Nanobody variants against a DUF374 domain-containing protein

The target is a DUF374 domain-containing protein from Acidobacteriota: MGERTWYPAGRAVGLLLRAWRLTVRVEARNREVLTSPYVLALWHGRMIGSLMDNFDTGCVAMVSRSNDGALAAGIAEQLGIVAARGSSSRGGREALSEMEDMMRGGAVPFGALTVDGPRGPWREVKPGVIALARRLRAPLIPITFSCRRAWVLRSWDRMVLPRPFAKVVVAYGEPWPPERLAGESTDVLRGVAQAINALTASLDREVAGRELWPPA

The starting nanobody (VHH), numbered sequentially along its chain, is: EVQLLESGGGEVQPGGSLRLSCAASGFTISGSFMSWYRQAPGKQREWVSTIFRRGITTYAESVKGRFTISRDNAKNTLYLQMSSLRAEDTAVYYCAKRKRLSEAPENPESQYWGQGTLVTVKP

All structures and outcomes here are computed predictions of the binding interface, not measurements.

The first step, R54G in CDR2, gives a large predicted loss. In the starting design, R54 hydrogen-bonds to the backbone of target D53 and F55 and rests against D56 and T57, although it lies near the like-charged target R31. Glycine removes that side chain, and the variant cannot be placed reliably on the target.

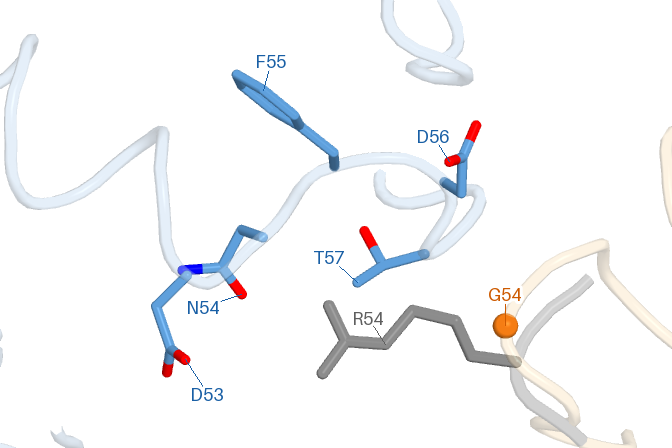
R54G, with the old side chain in gray, the new residue in orange and target residues D53 to T57 in blue. Here and below, any dashes link polar atoms that lie close in one sampled model; the text goes by what most predictions agree on, which may be fewer bonds.

R54L is also strongly disfavored by the calculation. Leucine offers bulk but none of arginine's side-chain hydrogen bonds. The modelled pose is again too uncertain to show which contacts account for the result.

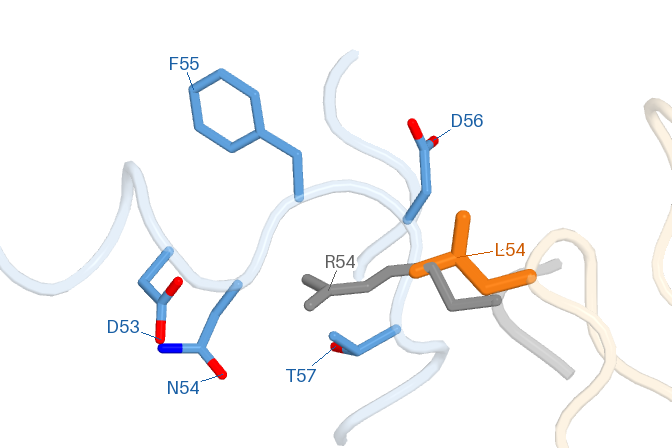
R54L beside target D53, F55, D56 and T57.

F33H, in CDR1, brings a large predicted gain and becomes the working design. Phenylalanine lies against target G58 and G80, while the smaller, more polar histidine keeps only G58, and the binder shifts. Binder S102 now touches target E77 and hydrogen-bonds to its backbone, L101 reaches target D56, and R53 moves away from the positive target R18. Binder R54 and T58 give up some packing. The benefit probably comes from how the whole binder settles.

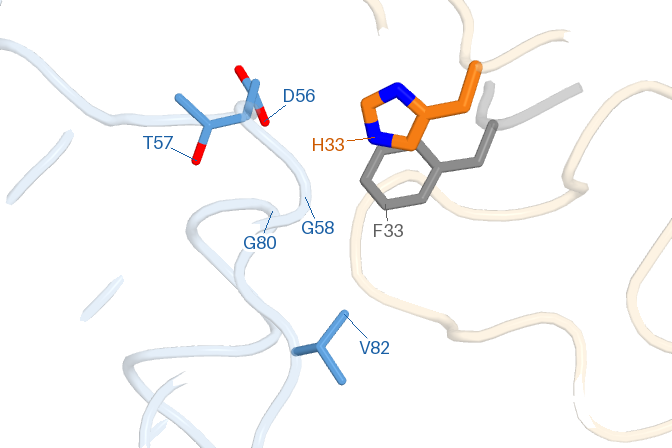
F33H with target G58, G80 and V82.

In CDR3, S102M produces a predicted loss. Methionine keeps serine's contacts with target E77, G80 and I81 but drops the hydrogen bond to the E77 backbone. Binder R100 also ends up near target R11, and repulsion between the two may contribute.

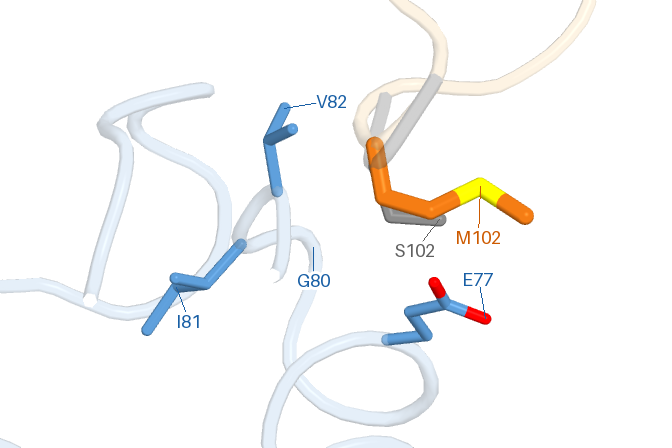
S102M next to target E77, G80 and I81.

The calculation strongly disfavors R54Y. In the working design, R54 hydrogen-bonds to the backbone of target D53. Tyrosine bonds to the target F55 backbone instead and leans on D56 and T57, while binder A104 loses touch with target M102. Accommodating the ring may come at the expense of CDR3.

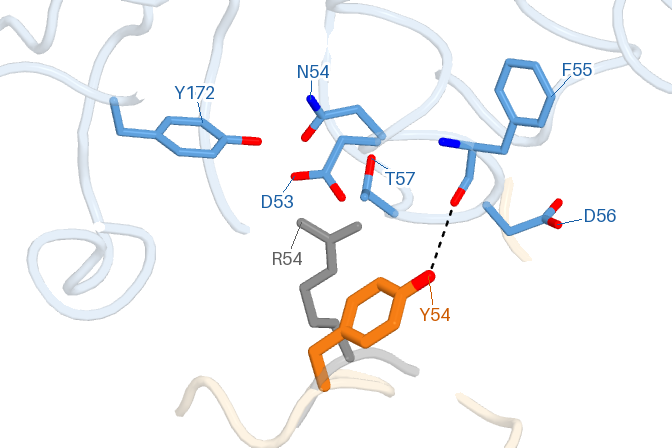
R54Y with target D53, F55, D56 and T57.

R54H gives a predicted loss as well. Histidine sits against target T57 and avoids arginine's proximity to target R31, but it makes no hydrogen bond to the D53 backbone. That exchange appears not to pay in this pose.

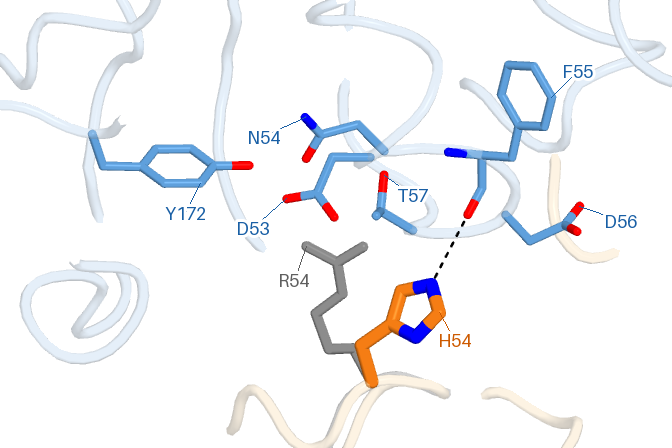
R54H near target D53, D56 and T57.

Elsewhere in CDR2, F52I leads to a large predicted loss. F52 covers target A107, V108 and P109, a nonpolar stretch of loop well suited to a broad aromatic ring. With the shorter, branched isoleucine, no dependable pose emerges.

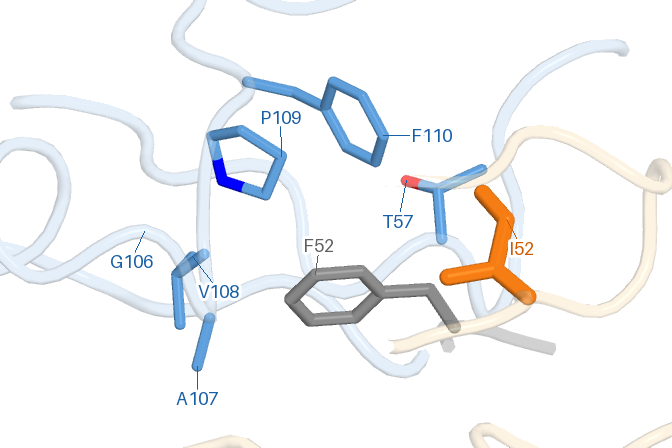
F52I beside target A107, V108 and P109.

F52M is likewise strongly disfavored, and its placement is also uncertain. Methionine is flexible and nonpolar, yet does not stand in for the ring on target A107 to P109. The two replacements together suggest that this position needs phenylalanine's shape as well as its hydrophobicity.

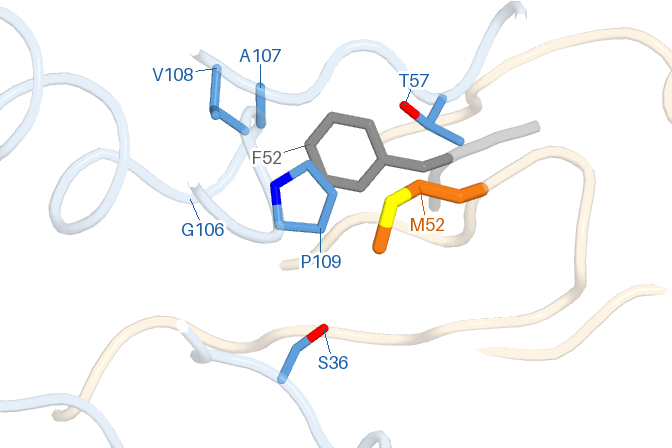
F52M with target T57, A107, V108 and P109.

S102Q leaves the prediction essentially unchanged, and the working design keeps serine. Glutamine still touches target E77, G80 and I81, but the hydrogen bond to the E77 backbone goes, as does one from binder T58 to target G106. Since methionine loses the same E77 bond, that loss alone is unlikely to explain its poorer result.

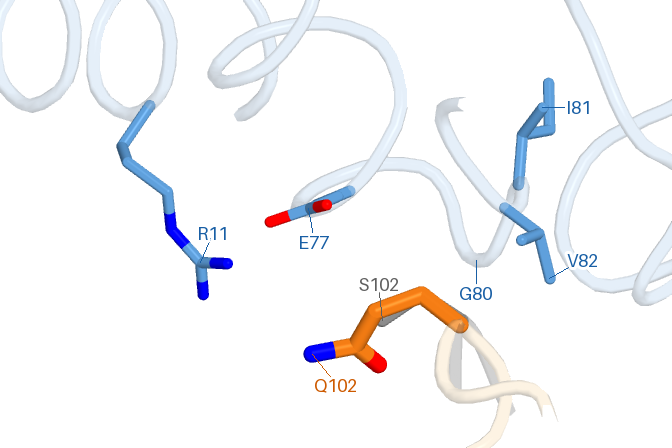
S102Q near target R11, E77, G80 and I81.

A large predicted loss follows R53G in CDR2. Arginine lies against target D56, which glycine hardly reaches. Binder R54 takes up contact with D56, but T58 and S102 lose their hydrogen bonds to the backbone of target G106 and E77, respectively. R53 seems to help hold a wider part of the interface in place.

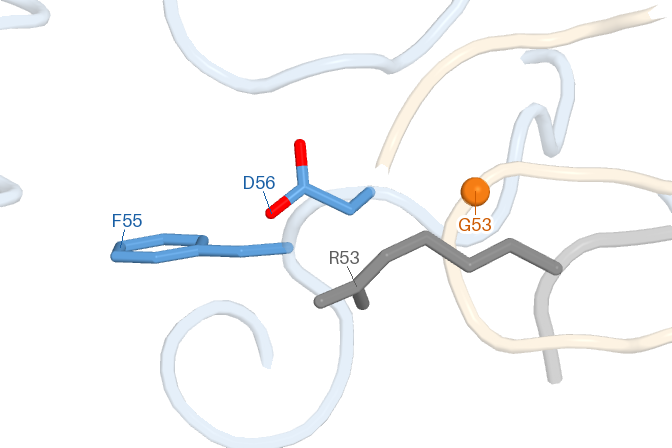
R53G beside target F55 and D56.

R54G, now made with H33 present, yields a predicted gain and is carried forward. The arginine's bond to target D53 goes, along with its proximity to target R31. The binder shifts, and G54 forms a backbone-to-backbone hydrogen bond with target D56. Binder F52 trades target A107 for T57 and G58, while binder W47 and T58 lose contacts with target G105 and G106. Glycine plausibly lets CDR2 fit closer to the target backbone. The same replacement is strongly disfavored alongside F33, so its value depends on position 33.

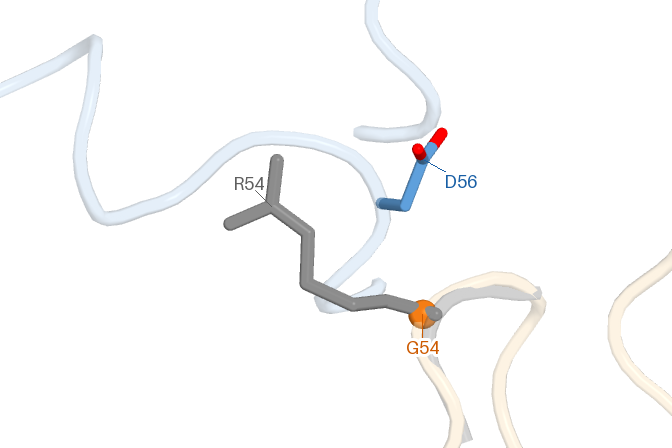
R54G and target D56, with the old binder laid onto the new pose.

R100G, in CDR3, is disfavored by the calculation. The long arginine side chain rests on the ring of target Y7, whereas glycine only grazes target E77. Binder L101 also loses its packing on E77, and S102 its backbone hydrogen bond with target A83, which suggests a less firmly seated loop.

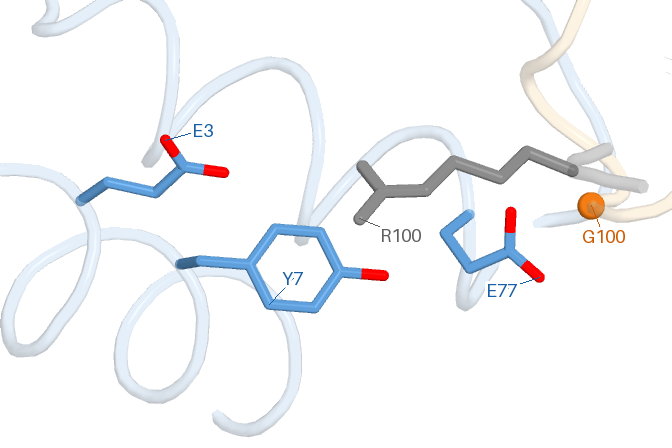
R100G with target E3, Y7 and E77.

R53Y results in a predicted loss. In the current pose, R53 forms a salt bridge with target D56 and a hydrogen bond to the target Q78 backbone, despite lying near target R18. Tyrosine keeps only the packing on D56. The binder shifts, G54 loses its backbone bond, and F52 slides from target T57 and G58 back to A107. Neutral bulk appears to replace only part of what arginine provides.

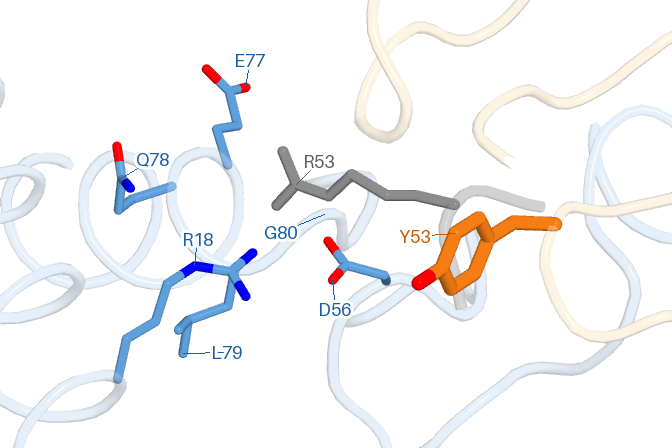
R53Y among target R18, D56 and Q78.

The calculation disfavors A104P in CDR3. Proline touches target M102 just as alanine does, and binder R100 adds a contact with target E77, so the contacts do not explain the result.

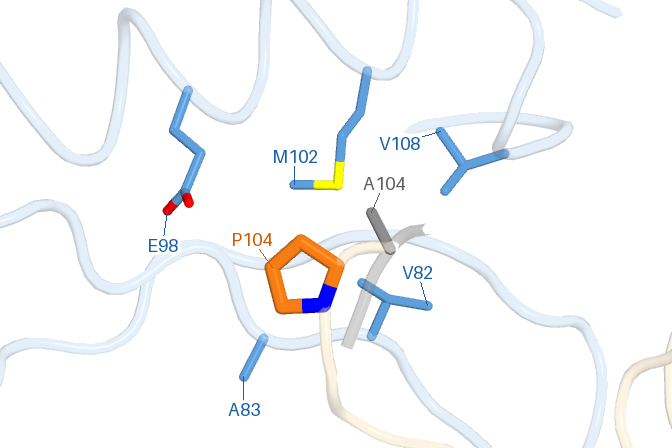
A104P near target V82, E98 and M102.

L101K, also in CDR3, causes a large predicted loss. Leucine fits against target E77 and G80, and its backbone hydrogen-bonds to E77. Lysine might seem a natural partner for that glutamate, but the binder adopts a different pose in which it merely brushes target S87 and S97. A charged tip may be hard to accommodate where leucine sits.

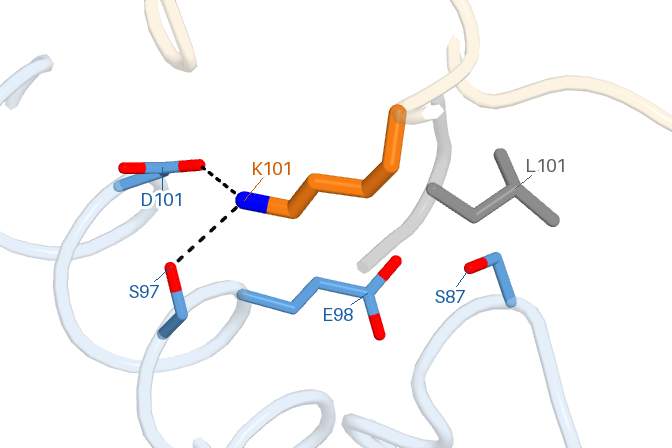
L101K with target S87, S97, E98 and D101, the old binder laid onto the new pose.

Repeating R53G with G54 in place again gives a large predicted loss. The salt bridge to target D56 and the bond to target Q78 disappear, and binder S102 loses its hydrogen bonds to target E77 and its contact with A76. In both backgrounds, then, removing this CDR2 side chain disturbs CDR3 contacts too.

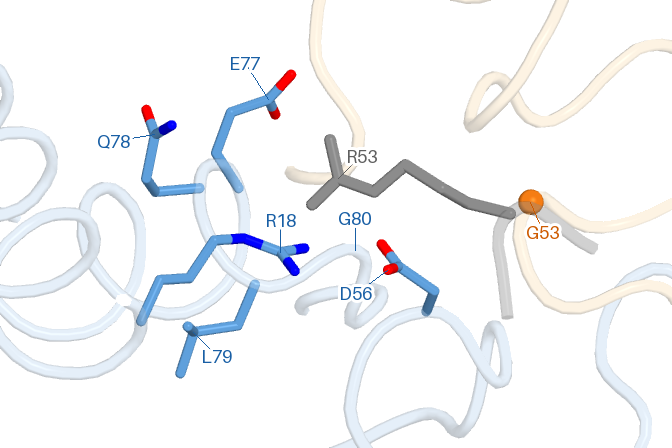
R53G with target R18, D56, E77 and Q78.

E106T, in CDR3, is favored by the calculation and joins the working design. Glutamate only skims target M102, and threonine lightly touches target M102 and A107. The clearer changes lie elsewhere: binder H33 gains contact with target G80, and binder T58 settles on target A107 and hydrogen-bonds to its backbone, while binder R98 loses its own bond there. A smaller, neutral residue at the rim may help indirectly by letting other residues adjust.

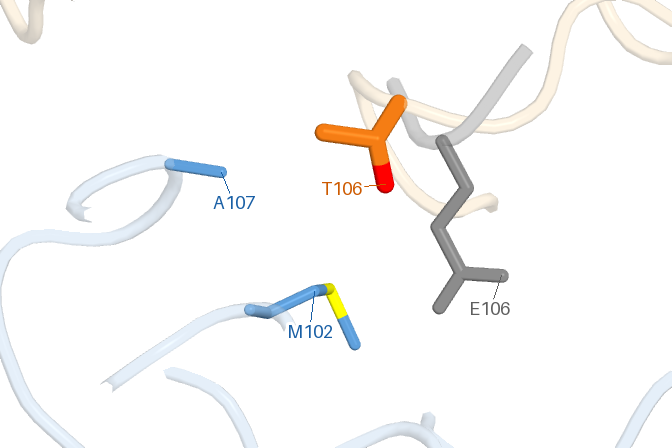
E106T beside target M102 and A107.

A104F comes out as a predicted loss. Alanine contacts target M102, and phenylalanine keeps that contact while adding target V82, A84 and E98. The extra packing does not explain the result, though the ring may crowd the site or shield the charged E98 from water.

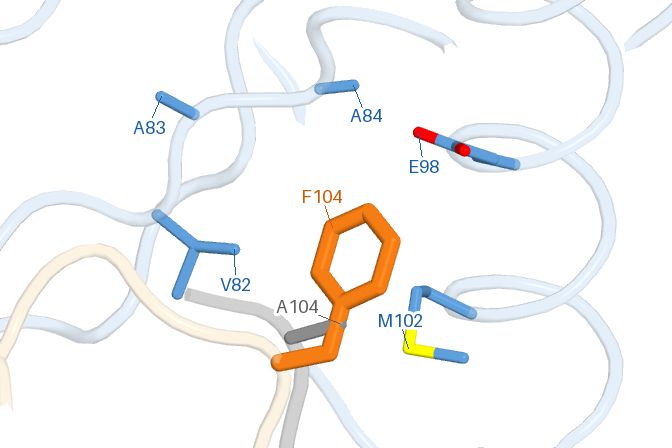
A104F among target V82, A84, E98 and M102.

The best design of the series carries F33H, R54G and E106T, with a confidently modelled interface and a large predicted gain over the start: EVQLLESGGGEVQPGGSLRLSCAASGFTISGSHMSWYRQAPGKQREWVSTIFRGGITTYAESVKGRFTISRDNAKNTLYLQMSSLRAEDTAVYYCAKRKRLSEAPTNPESQYWGQGTLVTVKP

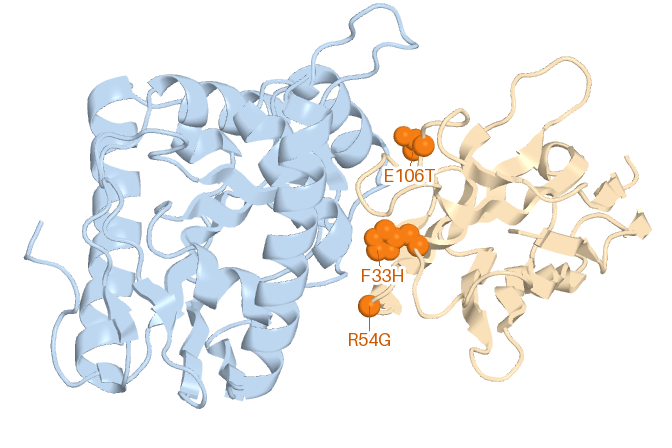
The whole final complex, with the target in pale blue, the binder in pale orange and the side chains that differ from the start as orange spheres.

For this target, the predictions favor a binder that fits closely against the loops around target D56 to G58, G80 and G106 to P109, and hydrogen-bonds to their backbone. In CDR1, histidine is preferred to phenylalanine at position 33, where it bonds to the target G80 backbone in the final model. CDR2 does best with an aromatic F52 across target T57, G58, V108 and P109, and a long, positive R53 paired with target D56. Glycine at 54 adds a backbone bond to D56, but is favored only once H33 is present. Binder W47, I56 and T58 complete the cover of the target G106 to P109 loop, though none is varied here.

In CDR3, the predictions favor arginine at 100 against target Y7, a nonpolar leucine at 101 against target E77 and G80, and a polar residue at 102, where serine bonds to target E77 and A83 and glutamine does about as well in an earlier pose. A small alanine suits position 104, and threonine is preferred to glutamate at 106. The replacements to avoid are isoleucine or methionine at 52, glycine or tyrosine at 53, leucine or a ring at 54, glycine at 100, lysine at 101, methionine at 102, and proline or phenylalanine at 104. Added contact alone does not ensure a predicted gain, and a replacement disfavored in one background can merit another look once the pose has shifted.